Side-chain changes in a minibinder for a RelE/ParE family toxin

The binder covers the N-terminal strand of its target and the adjoining faces of the first two helices, a surface of exposed backbone and hydrophobic side chains bordered by acidic residues. The target is a type II toxin-antitoxin system RelE/ParE family toxin from Xanthomonadaceae, and the binder is an 89-residue miniprotein. Nothing here was measured in the laboratory: all structures and binding effects are computational predictions.

Target sequence: MTALEFHPEALAEFESAVRHYEQQQTGLGGRFATAVEAAITSVLDAPLTWPILERDVRRRLTRVFPYAILYSVESETILVLAIMHCHQKPGYWLSRAGA

Starting binder sequence: MRIRVTRKELELYRELAEEAAEEVIEKFRGREDVTEEEFFREFERIVDEKAKEYLSEEVRKFLFRLLGIAYALERGFEEYRRRERRRRQ

The predicted pose of the binder on its target:
Amino acid sequence: MTALEFHPEALAEFESAVRHYEQQQTGLGGRFATAVEAAITSVLDAPLTWPILERDVRRRLTRVFPYAILYSVESETILVLAIMHCHQKPGYWLSRAGA
Amino acid sequence: MRIRVTRKELELYRELAEEAAEEVIEKFRGREDVTEEEFFREFERIVDEKAKEYLSEEVRKFLFRLLGIAYALERGFEEYRRRERRRRQ
């Protein structure tokens, strides 16, 4: 894929999670952010590898952390809809697909 | 609202962020009182200075939020602390 785009609420979720982990332990926020970056890179490399969760939205789990990247593939762009904690309510992000 | 960045812009920013982290580590070498906040402020200044030659302000702000913070924390401040511990031993 040639491009990446973040829904503003997904970027806010990412930043909130980084702060959460860093507050628990110095350096943990950075490790979380690195895990998310690696997952995004894998999505850009092979966008159709991970399972469809609902409609055209796919889910890529991050390594080690209980977070997932919810994304859709639109032409040459990956749209990240959510950086979702695995225990959150399924489907809370659906309004972002139509926003 | 939504910022679109190309894969090439992502790859460039990663390279610049790694360079910035190394420069801040070297700048603060041998100091005992560098806080995480002081390190971050200097990292942000340097990475932005490197990136503004190539990337728009909007793209730089987005990539700092997505990538730069990770580099500052892990490749930067944590690595700086590891190197300074070794130097004192």

In the starting model, a short binder strand pairs with the target's backbone at L4. The binder's first helix reaches target E37, T41 and D45, and its third helix lies across both target helices. Each trial mutates the best design so far, called the parent, and is compared with it. Mutations always refer to the binder.

Trial 1 combines R2Y and Y71I. Binder R2, in the N-terminal loop, rests against target H7 and L79, while Y71 in the third helix only grazes target E37. Grafting the pair onto the parent is predicted to loosen its grip on the target. Y2 lies against target E5, F6, H7 and L81 and hydrogen-bonds to the backbone of R96, and binder I3 gains a backbone hydrogen bond to target F6. However, I71 makes no lasting contact, and binder R4 and L10 lose their packing on target A3 and L4. These losses may outweigh the gains.

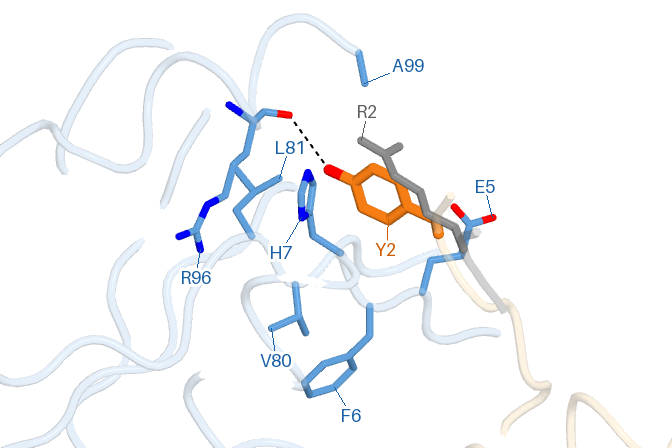
R2Y near target E5, F6, H7, L81 and R96, with the old side chain in gray, the new one in orange and target residues in blue. Each close-up shows one of several predicted models, with close polar atoms joined by dashes; the discussion ignores those that don't recur across predictions.

Trial 2 introduces L67K and E74W in the third helix, where L67 packs against target E37 and E74 against target G30 and R31. The computed effect on binding is strongly unfavorable. K67 forms a salt bridge with E37 and W74 extends to G27, but binder R14 loses its hydrogen bond to target T41 and binder L73 leaves target G30. A charge at 67 or a bulky ring at 74 may disturb how the helix sits.

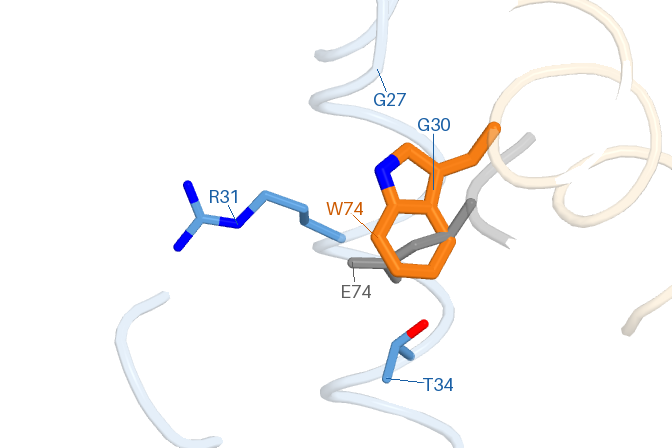
E74W with target G27, G30, R31 and T34.

Trial 3 pairs R2Y with I3Y. Binder R2 contacts target H7 and L79, and I3, in the strand, only brushes L4, E5 and F6. In predicted binding, the variant is improved, and it becomes the parent. Y2 packs against target E5, F6 and H7 and again bonds to the R96 backbone. Y3 makes a backbone hydrogen bond to F6 and lays its ring against F6, P8 and L11. Binder L66 also gains target L11, and Y71 hydrogen-bonds to target E37. The packing losses at R4 and L10 recur, so they alone cannot explain trial 1. The contrast suggests that adding Y3, keeping Y71, or both account for the difference.

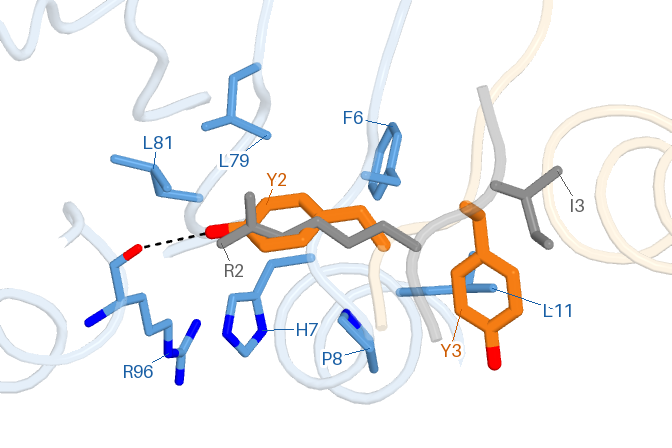
R2Y and I3Y with target F6, H7, P8, L11, L79 and R96.

Trial 4 makes F62Y and L66V in the third helix. Both original residues pack against target F6 and L11, and L66 also reaches F14. The mutations are expected to weaken the parent's hold. Y62 keeps L11 but trades packing on F6 for a hydrogen bond to its backbone, and the shorter V66 retains only F6. Binder Y2 and Y3 lose their hydrogen bonds to target R96 and F6. The hydrophobic patch is probably less well filled, and the new hydroxyl may compete with the binder's strand for F6.

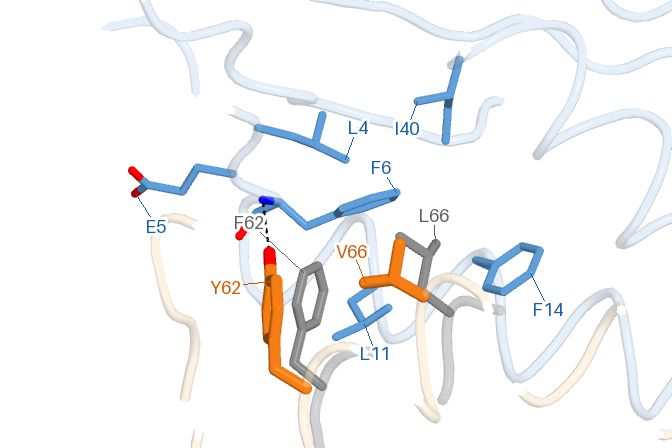
F62Y and L66V with target L4, F6, L11, F14 and I40.

Trial 5 tests T6Y and E74Q. Binder T6, in the strand, has only glancing contact with target T2 and A3. In this parent, E74 packs against target G30 and R31 and hydrogen-bonds to T34 and the R31 backbone. The prediction for binding is neutral, and the parent is kept. Y6 is as detached as the threonine, while Q74 preserves the packing and the T34 bond. The negative charge at 74 appears dispensable.

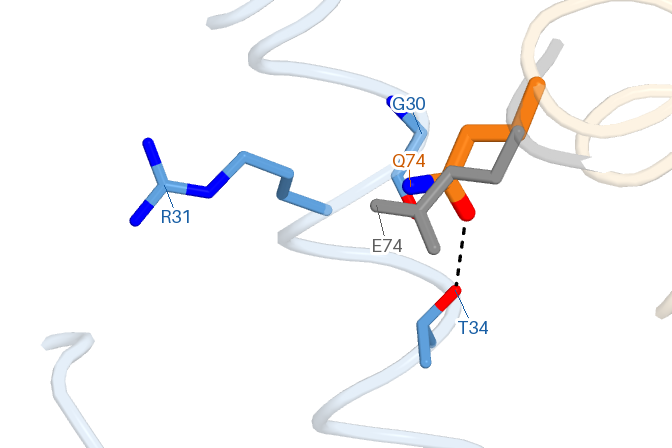
E74Q with target G30, R31 and T34.

Trial 6 combines F62I, at the residue covering target F6 and L11, with L67Y, at the residue against target E37. Modelled binding is impaired. I62 has no stable contact with the target, whereas Y67 still packs against E37. Binder Y3 loses its packing on target F6, and Y71 its bond to E37. A shorter, branched side chain at 62 plausibly cannot reach the patch, although the larger residue at 67 may contribute.

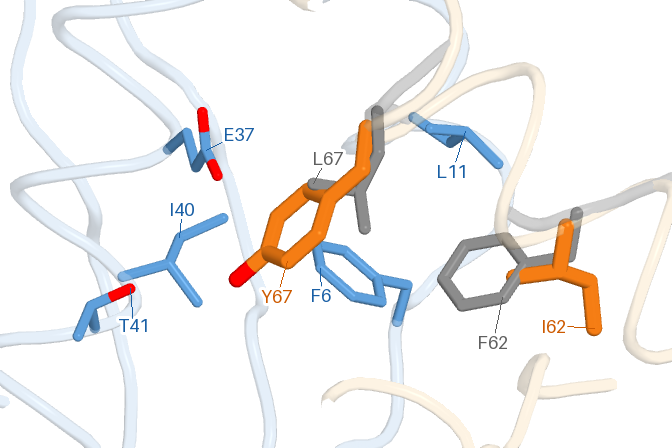
F62I and L67Y with target F6, L11, E37, I40 and T41.

Trial 7 introduces L66D and E74A. Binder L66 sits on target F6, L11 and F14, and E74 packs and hydrogen-bonds along G30, R31 and T34. Together the mutations are predicted to loosen the grip greatly. D66 retains only L11 and lies close to the like charge of target E15, while A74 touches only G30. Binder R65 also loses its packing on L11 and E15. A carboxylate on a hydrophobic patch beside a glutamate is a likely penalty, but it cannot be separated from the truncation at 74.

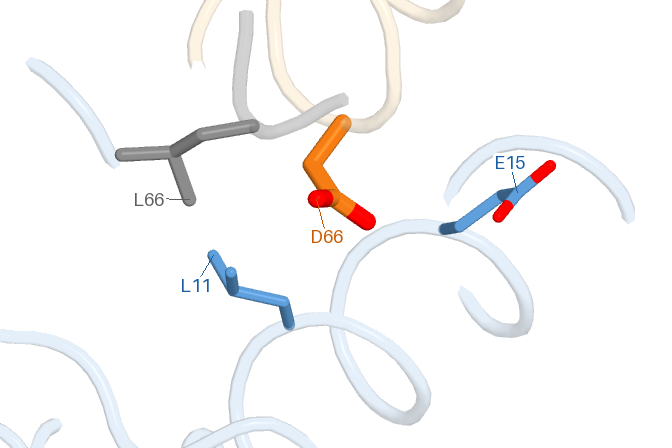
L66D with target L11 and E15, with the old binder laid onto the new pose.

Trial 8 makes Y3L and R65K. Binder Y3 covers target F6, P8 and L11, and R65, in the third helix, packs against L11 and E15 and forms a salt bridge with E15. The computed effect on binding is neutral. L3 keeps the backbone bond to F6 and the contact with L11, and K65 packs against F14 and E15 without the salt bridge. Neither the ring at 3 nor this ion pair seems essential.

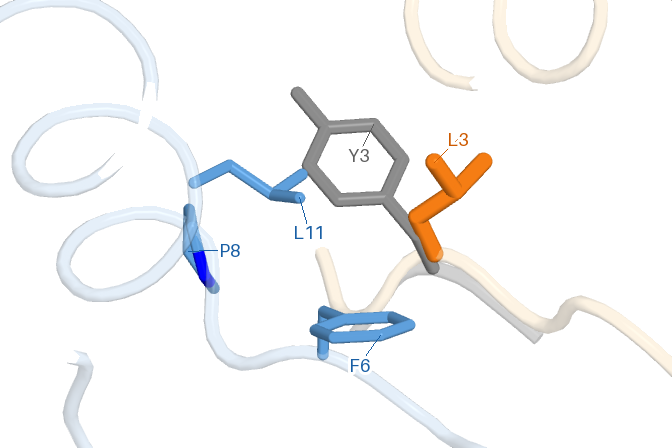
Y3L with target F6, P8 and L11.

Trial 9 pairs R4H with E74L. Binder R4, in the strand, forms a salt bridge with target E5, and E74 contacts target G30, R31 and T34. Predicted binding is essentially unchanged. H4 still packs against E5 and hydrogen-bonds to it. L74 keeps the packing on G30 and R31 without any hydrogen bonds, and binder Y71 loses its bond to target E37. A medium-sized side chain at 74 may therefore suffice, whether polar or not.

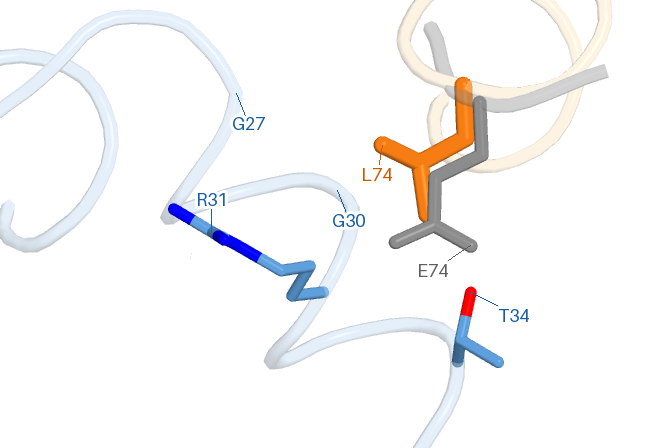
E74L with target G27, G30, R31 and T34.

Trial 10 tests Y3F and Y71D. Binder Y3 lies on target F6, P8 and L11, and Y71 hydrogen-bonds to target E37. The parent's hold is expected to weaken sharply. F3 preserves the backbone bond and the packing on P8 and L11, but D71 has no persistent contact, and binder E74 loses its packing on target R31. Trial 9 tolerates loss of the Y71 hydrogen bond, so removing the ring or placing an acid near E37 is a more plausible cause, though neither is isolated.

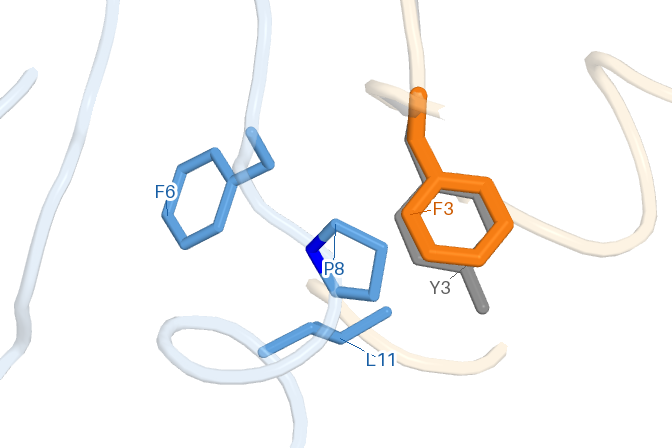
Y3F with target F6, P8 and L11.

Trial 11 combines A70M and E74L in the third helix. Binder A70 touches target A33, and E74 lies along G30, R31 and T34. The prediction for binding is neutral. M70 reaches both A33 and T34, while L74 contacts only G30. Binder L73 leaves G30, and Y71 loses its bond to E37. There appears to be room for methionine at 70, with its added packing perhaps offset by these losses.

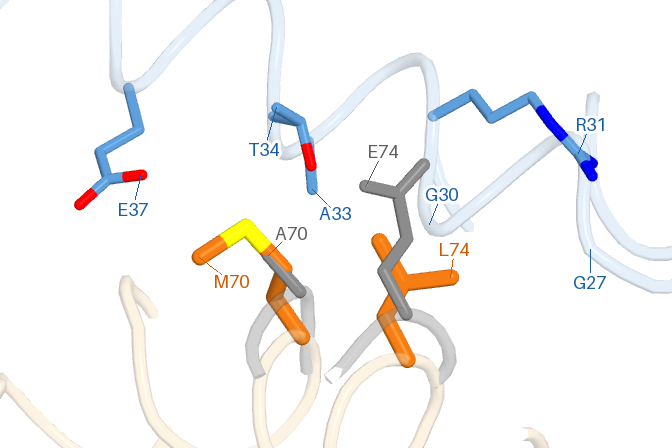
A70M and E74L with target G27, G30, R31, A33, T34 and E37.

Trial 12 introduces Y3R and R65E, replacing the ring on target F6, P8 and L11 and the salt-bridge partner of target E15. In predicted binding, the variant is impaired. R3 keeps the backbone bond to F6 and packs against L11. E65 still touches L11 and E15 but now brings two negative charges together, and binder L66 loses target L11 and F14. Since lysine at 65 is tolerated without a salt bridge, repulsion is a likelier explanation than the missing ion pair.

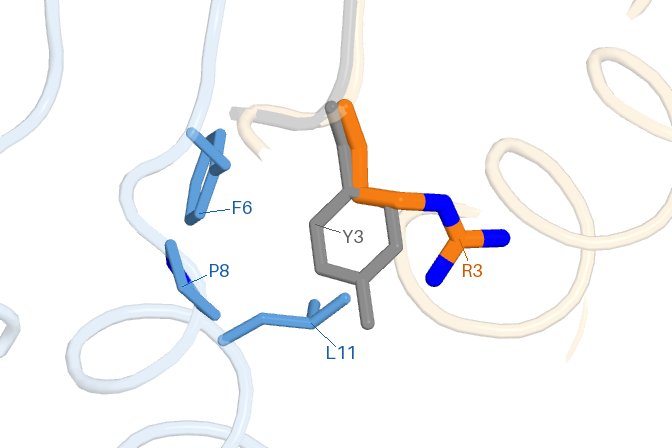
Y3R with target F6, P8 and L11.

Trial 13 makes V5A and R14M. Binder V5 packs against target L4 and bonds to its backbone. R14, in the first helix, forms a salt bridge with target E37 and a hydrogen bond with T41. Grafting these onto the parent leaves the predicted grip about the same. A5 keeps the backbone bond but not the packing, and binder L10 moves into contact with L4, possibly compensating. M14 only skims E37, suggesting that the arginine's polar contacts add little overall.

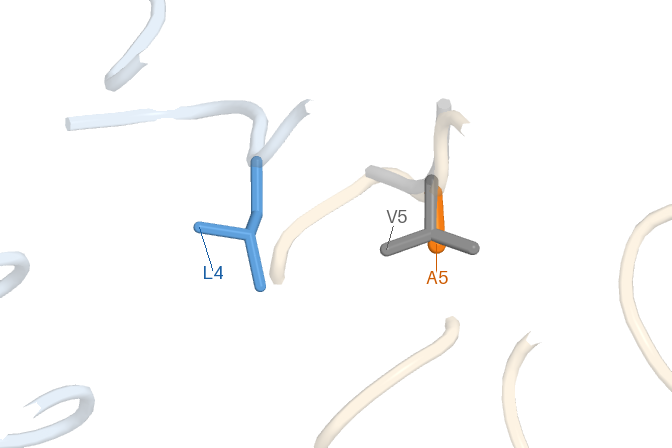
V5A with target L4.

Trial 14 pairs R7L with R14L in the first helix. Binder R7 packs against target T2, bonds to the backbones of T2 and L44, and forms a salt bridge with D45. R14 engages target E37 and T41. The computed effect on binding is neutral. L7 keeps the T2 backbone bond and packs against M1, T2, A3 and L44, while L14 hardly reaches E37. Binder L66, I69 and Y71 gain packing on target I40, A33 and E37, respectively. Nonpolar contact may make up for the lost salt bridges.

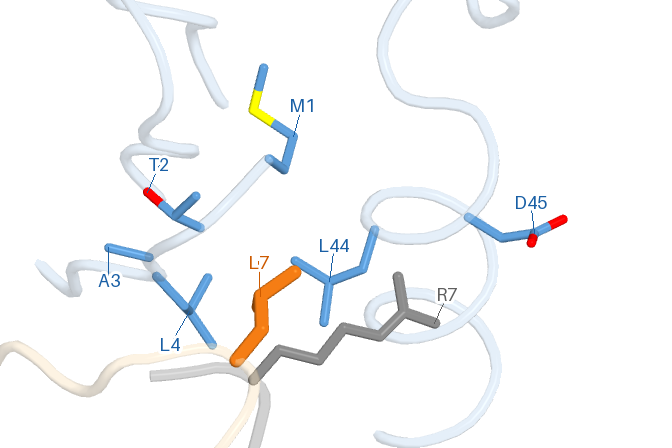
R7L with target M1, T2, A3, L4, L44 and D45.

Trial 15 tests Y3D and R7M. Binder Y3 covers target F6, P8 and L11, and R7 contacts T2, L44 and D45. Modelled binding is essentially unchanged. D3 retains only the backbone bond to F6, and M7 keeps the T2 backbone bond while packing against T2 and L44. Binder L66 shifts from target L11 and F14 to I40. The contacts do not readily explain why so much lost packing is tolerated, but backbone pairing may matter more than side chains at 3 and 7.

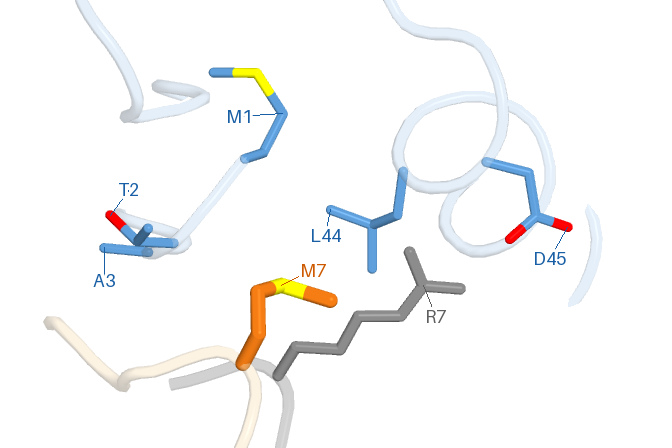
R7M with target M1, T2, A3, L44 and D45.

Trial 16 combines F62R and L67R. Binder F62 packs against target F6 and L11, and L67 against E37. The mutations are predicted to loosen the parent's grip greatly. R62 finds no steady partner. R67 forms a salt bridge with E37, but binder R14 loses its bonds to E37 and T41, and R7 its bond to the L44 backbone. Uncovering the hydrophobic patch is probably costly, and a positive charge at 67 may simply displace R14, which is also disturbed in trial 2.

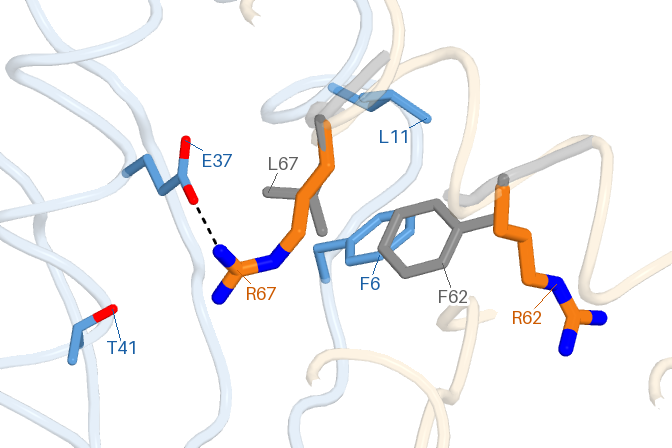
F62R and L67R with target F6, L11, E37 and T41.

Trial 17 introduces V5A and I69R. Binder V5 packs and pairs with target L4, and I69, in the third helix, only just touches target V18. The computed effect on binding is favorable, and the variant becomes the parent. A5 keeps the backbone bond, and R69 packs against V18. Binder E36, Y71 and E74 gain packing on target E22, E37 and T34, respectively. Because V5A also occurs in the neutral trial 13, I69R is the likelier contributor, although it is not tested alone. Its long side chain may reach V18 better while adding positive charge near an acidic surface.

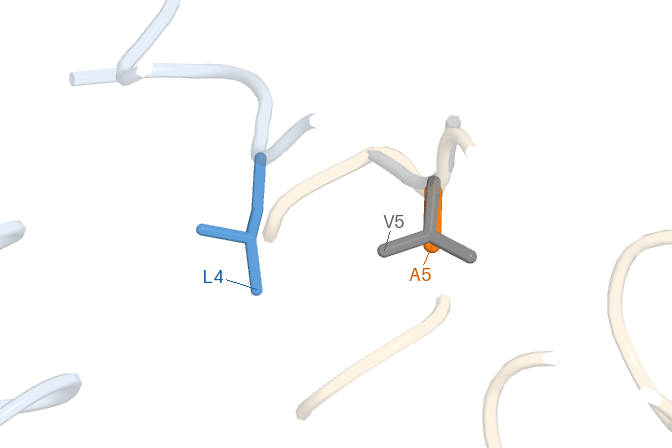
V5A with target L4.

The best design overall is that of trial 17, which carries R2Y, I3Y, V5A and I69R. It is predicted to bind far better than the starting design, and its interface is modelled with confidence.

Final binder sequence: MYYRATRKELELYRELAEEAAEEVIEKFRGREDVTEEEFFREFERIVDEKAKEYLSEEVRKFLFRLLGRAYALERGFEEYRRRERRRRQ

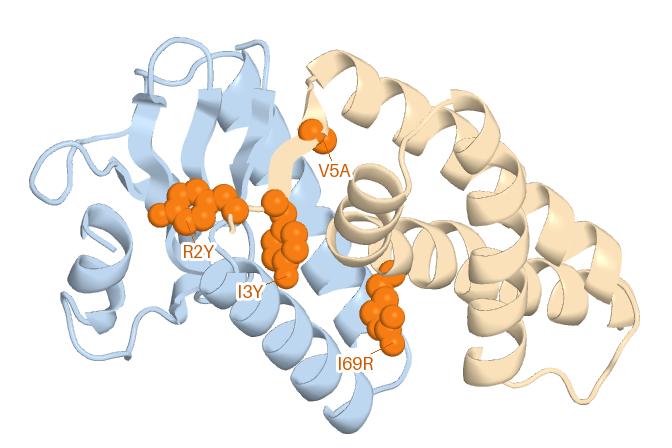
The final complex, with the target in pale blue, the binder in pale orange and the side chains that differ from the start as orange spheres.

The predictions favor a binder that pairs with the target's backbone at T2, L4 and F6, through binder positions 7, 5 and 3, and covers the hydrophobic patch around target F6 and L11 with phenylalanine at 62 and leucine at 66. They also favor keeping leucine at 67 and tyrosine at 71 beside target E37, and a basic residue at 65 near E15. Tyrosines at 2 and 3 are favored as a pair, as is arginine at 69, against target V18, together with alanine at 5. Positions 3, 4, 6, 7, 14 and 70 accept other side chains, and 74 accepts medium-sized ones.

Because every trial changes two residues, the warnings for single positions are inferences. The predictions argue against smaller or more polar residues at 62 and 66, acids at 65, 66 or 71 near the target's glutamates, and a positive charge at 67, even though it forms a salt bridge with E37.